The target is a UPF0149 family protein from Spirabiliibacterium, possibly just one domain of it: MLTDKEYLSLEQELSKNNIEVSPAELHGFLSGLVCGDFKEQFEPLVAQMYSNGSGNGMPKFVMQQVLRMLAHIREEIANKPFEEFQLWLKPGDAYVRARSTFAWSATFLLGIGFAQRDLAMHGEPIQNALQDLAQIAGTEVYPEADPEEEVEMIMTNVENYLRELVAFFYDCYHSDDTTQKVVH

The starting design is a 66-residue minibinder: MRPADHPEVAELLQEVMEMIDEVMEEDDESDDDELIKAMGKIAYEFLVSLKEFKEERRRAAEEARR

Predicted structure:
Amino acid sequence: MLTDKEYLSLEQELSKNNIEVSPAELHGFLSGLVCGDFKEQFEPLVAQMYSNGSGNGMPKFVMQQVLRMLAHIREEIANKPFEEFQLWLKPGDAYVRARSTFAWSATFLLGIGFAQRDLAMHGEPIQNALQDLAQIAGTEVYPEADPEEEVEMIMTNVENYLRELVAFFYDCYHSDDTTQKVVH
Amino acid sequence: MRPADHPEVAELLQEVMEMIDEVMEEDDESDDDELIKAMGKIAYEFLVSLKEFKEERRRAAEEARR
């Protein structure tokens, strides 16, 4: 289980190194790579992202957290019903959680795209799911216009839908009869 | 809460996928370190651009309320 305390610790370490990536964004991206069956090594990819932000080599602590996230994502998908998949989101009130969820959705979409390139050539159910992810990713909440109770209710539904999409994309790209994802 | 009417996220992702496809067309090898480096740069730039886009939208919404 990925904890709130671990979230805040990683966030602080990334911030100290001027990395404009949150733990939720990392978790979403890695989840997308796993669901999309990314065939390359994840570690060099994330290390390169870090280097582009910091100009320095990736700290051991950050890489350990990346490896821990990957192991946890894979274990949950393999061993838990989809309703129990953990979205690792910034702890806070409904607005903080919502913004973290939107960021998670954006990087999940990116991770699938990196793994499965030529997404426009995929079937209509996949295209509809990608559109839903993009809409969630572009959503904003405004405390002066959006009552907290409404945000909390809506975000519960959005989070459940995202868990469903994790299972959906994983099944799309890990089936025994999976054909080439890039089909003309 | 305002569900997005923001095609910009989808457009930004599409641009990212096109850049990756261009790098892949130059690839003569199955395990290209240059591909991983290019992908890492693109991923980071996407995240920074998305953050800047959302910040700009927030500022514009705040100005419109004045």

The binder's two helices lie across a mostly helical site. Helix 1 runs along target L109, G113 and F114, while helix 2 covers target P44 to G53 and reaches A106 and L110. The binder's N-terminal loop follows the target loop around E140. All structures and binding outcomes here are computed, not measured. Each variant is made from the baseline, the best design so far.

Problem: Pick the word for the R58K variant's binding: stronger or weaker?

Solution: Neither; it is predicted to be about equal. In helix 2, R58 forms a salt bridge with target E140 but also sits near the positive target R99. Lysine makes no steady contact, so losing an attraction and a repulsion together may even out.

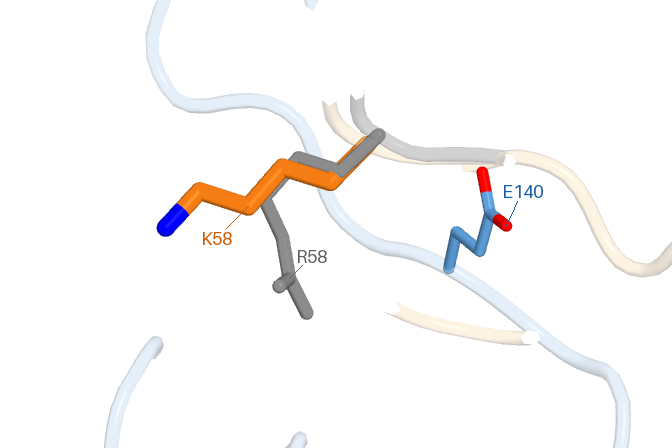
R58K beside target E140, with the old side chain gray, the new one orange and the target's residues blue. Here and below, any dashes link polar atoms that lie close in one sampled model; the text goes by what most predictions agree on, which may be fewer bonds.

Problem: Where does the variant with R2K and K37R stand relative to the baseline?

Solution: Level with it, by prediction. In the N-terminal loop, R2 makes a backbone hydrogen bond with target E140, whereas K2 only grazes target T139. In helix 2, R37 rests against target Q48 just as lysine does. Both changes preserve charge, and neither is kept.

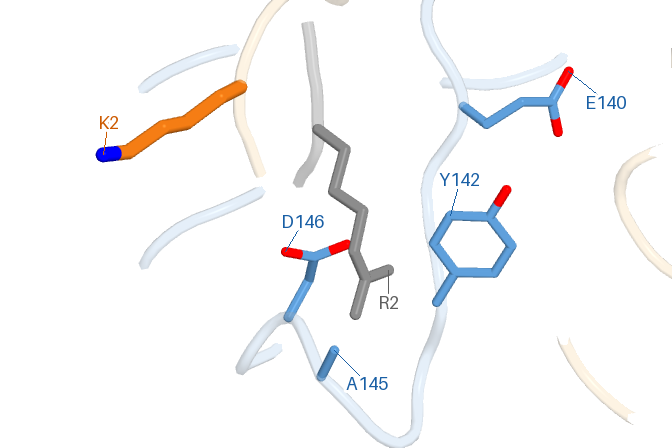
R2K with target E140, Y142, A145 and D146.

Problem: Would the I20E variant bind better or worse than the baseline?

Solution: Worse, in the model. I20 in helix 1 lies against target F114, and with glutamate the binder can no longer be placed reliably. Burying a charge against an aromatic ring probably costs hydration with little in return.

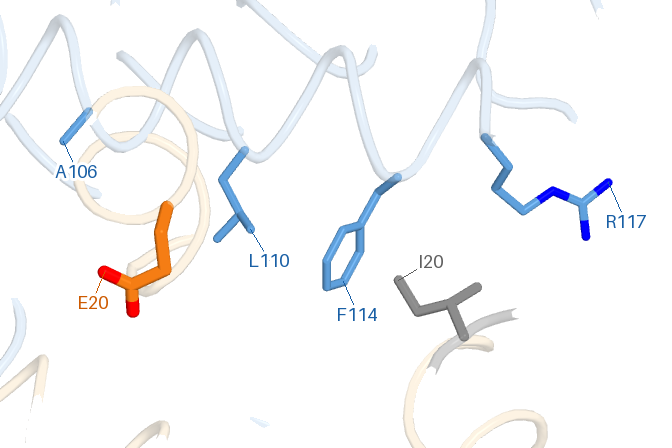
I20E, laid onto the earlier design's pose, with target A106, L110, F114 and R117.

Problem: Is M17D with Y44N something I'd regret ordering?

Solution: Probably; predicted binding gets worse. M17 in helix 1 covers target G113, and Y44 in helix 2 meets target V21, N52 and G53. The variant's placement is uncertain. Shorter, more polar side chains may leave these surfaces uncovered, though either change could be responsible.

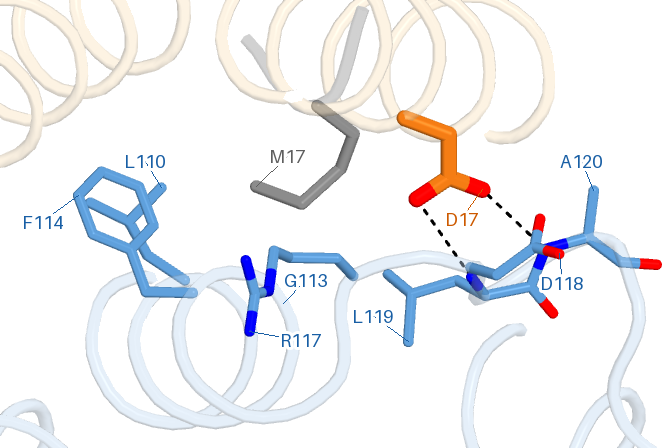
M17D with target L110, G113, F114, R117 and L119.

Problem: Gain, loss or no change from D21M with G40E?

Solution: A predicted loss. D21 in helix 1 sits near the like-charged target D118, and G40 in helix 2 skims target L45, Q48, M49 and N52. No dependable binding arrangement emerges. Methionine would remove a repulsion, while glutamate may crowd a tight spot, but their effects cannot be separated.

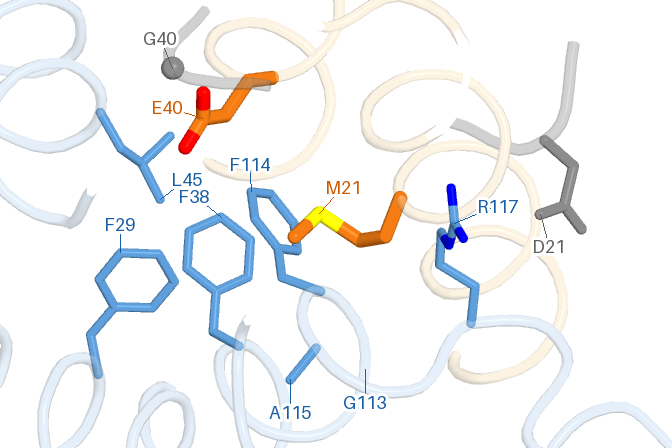
G40E and D21M, laid onto the earlier design's pose, with target F29, F38, L45, F114 and R117.

Problem: Is the L13F variant's binding stronger or weaker?

Solution: Stronger, as predicted. L13 in helix 1 touches target L109, and phenylalanine holds that contact while reaching target G113 and L119. Its broad ring seems to fill a hydrophobic hollow that leucine only partly occupies. L13F joins the baseline.

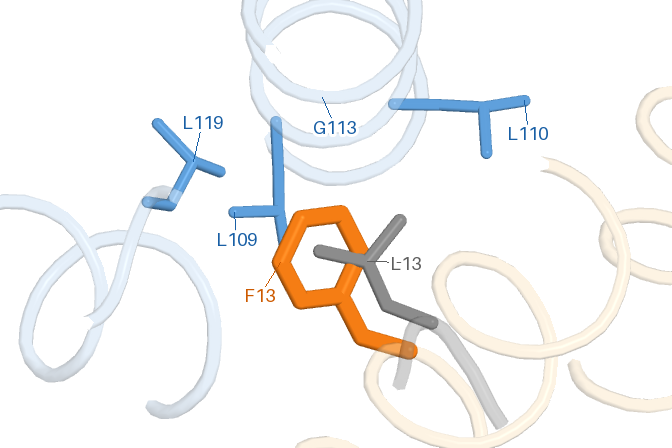
L13F with target L109, L110, G113 and L119.

Problem: Where does the G40A variant stand against the baseline?

Solution: Behind it, in the prediction. Alanine presses against target Q48 and M49, which glycine only brushes. Nearby contacts rearrange: binder A43 gains target L110, but binder I42 loses target F114 and I36 loses target E40. Even a methyl group may disturb the seating of helix 2, which would also fit the earlier result involving glutamate.

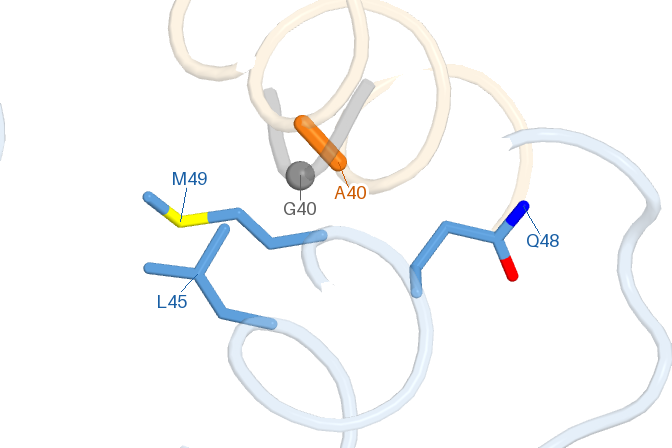
G40A with target L45, Q48 and M49.

Problem: Would the L47K variant bind better or worse?

Solution: Predicted binding is worse. L47 in helix 2 nestles against target M49. Lysine instead forms a salt bridge with target E25 and a hydrogen bond to the backbone of target E20, while binder F13 loses target G113. The polar bonds apparently fail to repay the lost hydrophobic packing.

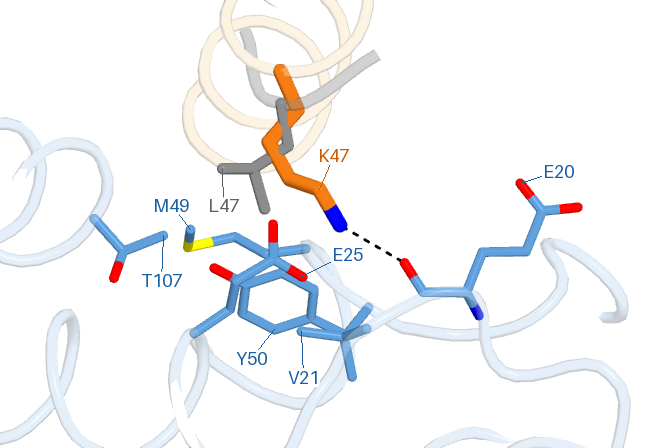
L47K with target E20, V21, E25 and M49.

Problem: Would I regret ordering F13Y with M24W?

Solution: Probably; binding is expected to weaken. In helix 1, Y13 still touches target L109 and L119 and adds hydrogen bonds to the backbone of target L109 and G113. W24 keeps methionine's contact with target R117 and adds target E40. These contacts do not explain the loss, and neither change is tested alone.

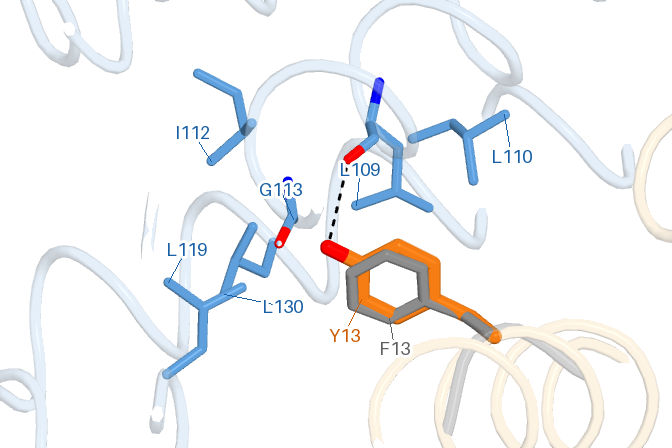
F13Y with target L109, G113, L119 and L130.

Problem: Gain, loss or no change from H6G?

Solution: A computed gain. H6, at the start of helix 1, leans on target Q131 and Q135, whereas glycine makes only glancing contact with target A134, Q135 and G138. Binder D5 gains a backbone hydrogen bond with target G138, and binder G40 gains one to target N52. Removing the bulky ring may let the binder settle closer. H6G is carried forward.

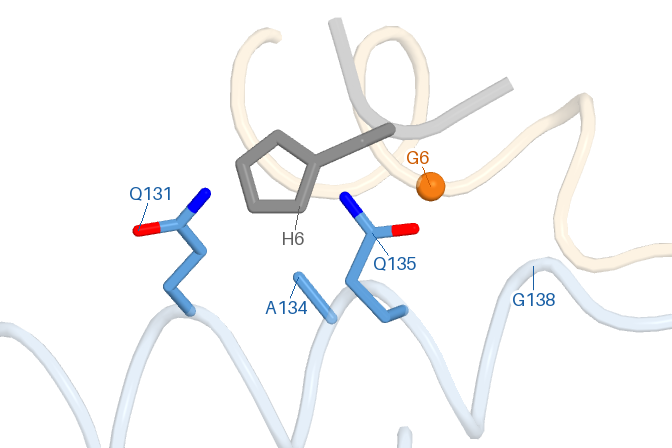
H6G with target Q131, A134, Q135 and G138.

Problem: Stronger or weaker binding for the P3N variant?

Solution: Neither; the prediction is about equal. P3 in the N-terminal loop lightly touches target Q135, G138 and T139. Asparagine hydrogen-bonds to target Q135 and sits against T139, but a bond near the interface's edge may be worth little more than one to water. Proline stays.

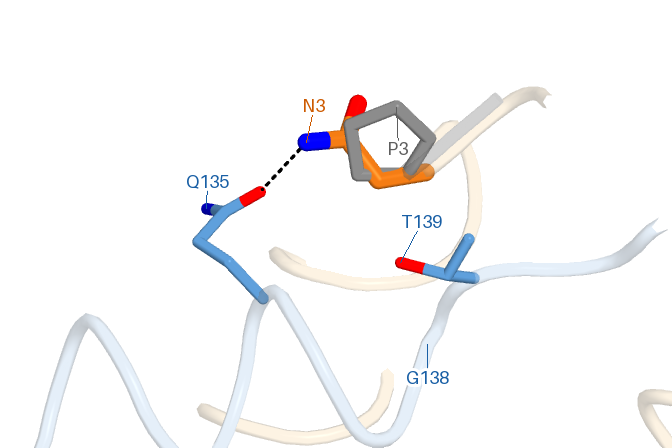
P3N with target Q135, G138 and T139.

Problem: Where does the variant with A10W and L50Y stand relative to the baseline?

Solution: Ahead of it, as modelled. A10 in helix 1 scarcely reaches target A134, while tryptophan spreads over target L130, Q131 and A134. L50 in helix 2 only grazes target A106, while tyrosine fits against target A103, A106 and A137 and hydrogen-bonds to the backbone of target F102 and A137. Both rings plausibly fill unused space, though their shares of the gain are unknown. Both enter the baseline.

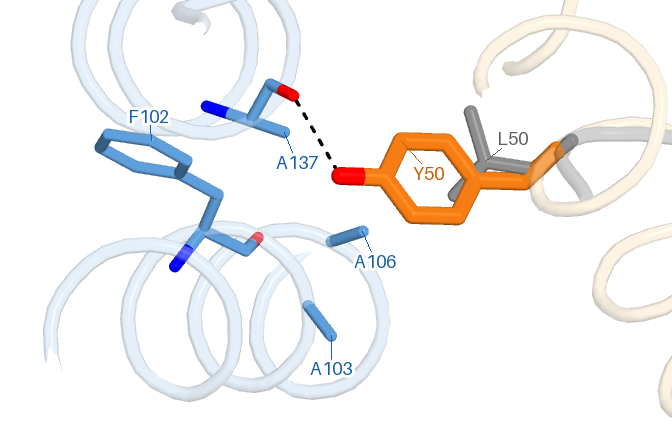
L50Y with target F102, A103, A106 and A137.

Problem: Would the I36Y variant bind better or worse than the baseline?

Solution: About the same, by prediction. I36 in helix 2 touches target P44. Tyrosine adds target E40 and L45, plus a hydrogen bond to the backbone of target Q41. However, binder K37, Y44 and L47 lose target Q48, G53 and V21 respectively, perhaps offsetting the additions. Isoleucine stays.

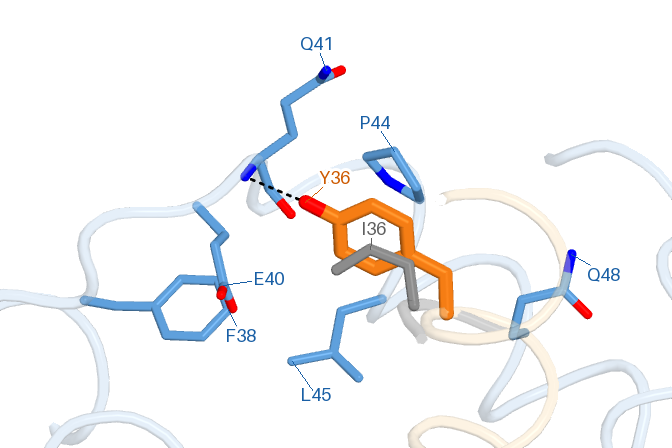
I36Y with target E40, Q41, P44 and L45.

Problem: Is M1L a change I'd regret ordering?

Solution: Probably; modelled binding gets worse. M1 reaches into a pocket lined by target F102, T139, V141, V151, I154 and M155. Leucine keeps the backbone hydrogen bond to target D146 but loses target V141, V151 and M155. Methionine's longer, flexible chain seems to fill the pocket more completely.

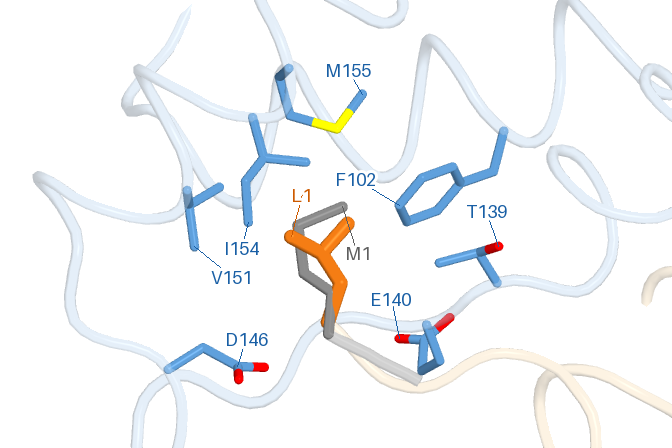
M1L with target F102, T139, D146, V151, I154 and M155.

Problem: Gain, loss or no change from P3N, now alongside W10 and Y50?

Solution: No predicted change. In this baseline, P3 lies against target Q135 and hydrogen-bonds to it through the backbone. Asparagine trades those contacts for target T139. The position appears to tolerate either residue, and proline remains.

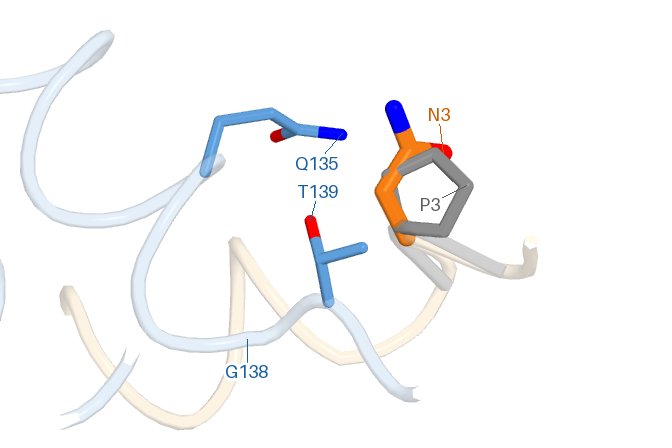
P3N in this baseline, with target Q135, G138 and T139.

Problem: Which word fits the G6A variant's binding: stronger or weaker?

Solution: Neither; it is computed to be about equal. Alanine rests on target Q135, which glycine only skims. Together with the histidine result, this suggests that position 6 benefits from being small, without needing glycine specifically. The baseline keeps G6.

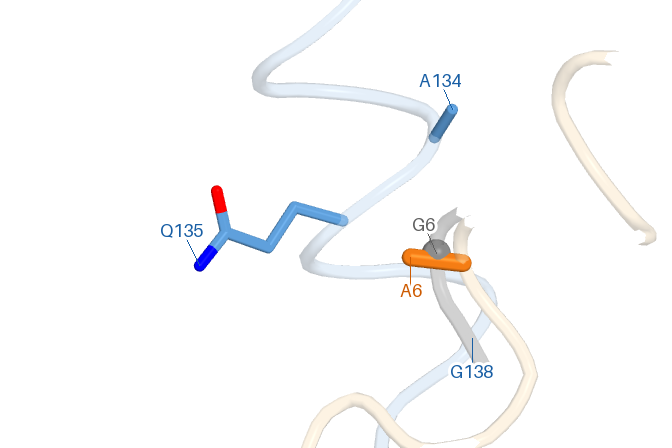
G6A with target A134, Q135 and G138.

The best design overall carries H6G, A10W, L13F and L50Y. It is predicted to bind far better than the start, with a confidently modelled interface: MRPADGPEVWELFQEVMEMIDEVMEEDDESDDDELIKAMGKIAYEFLVSYKEFKEERRRAAEEARR

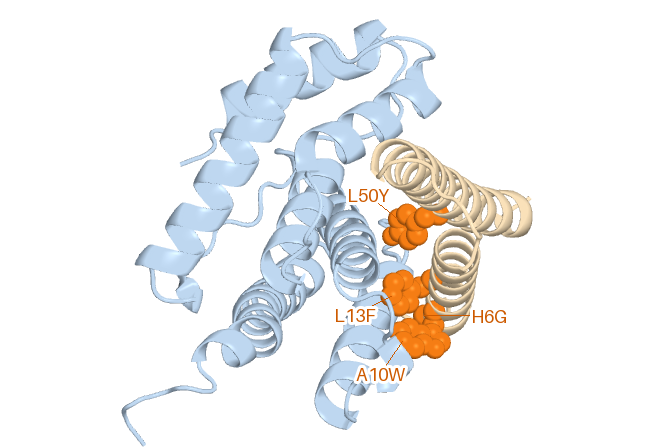
The whole final complex, with the target pale blue, the binder pale orange and the side chains that differ from the start as orange spheres.

The predictions favor a binder that covers this target's nonpolar surfaces with well-fitted side chains. They prefer methionine at position 1 for the pocket around target V151, and phenylalanine at 13 against target L109, G113 and L119. Tryptophan at 10 and tyrosine at 50 are favored as a pair, the first over target L130 and A134, the second between target A106 and A137. Hydrophobic I20 and L47 suit target F114 and M49. M17 and Y44 are worth retaining, though they are only tested together.

Where the proteins approach closely, the predictions favor small residues: glycine or alanine at 6, and glycine at 40. Positions 2, 3, 36, 37 and 58 tolerate the changes tried. The things to avoid are a charge at 20 or 47, bulk at 6, a side chain at 40 and leucine at 1. An extra hydrogen bond or salt bridge is no guarantee of better predicted binding, especially when it displaces hydrophobic packing.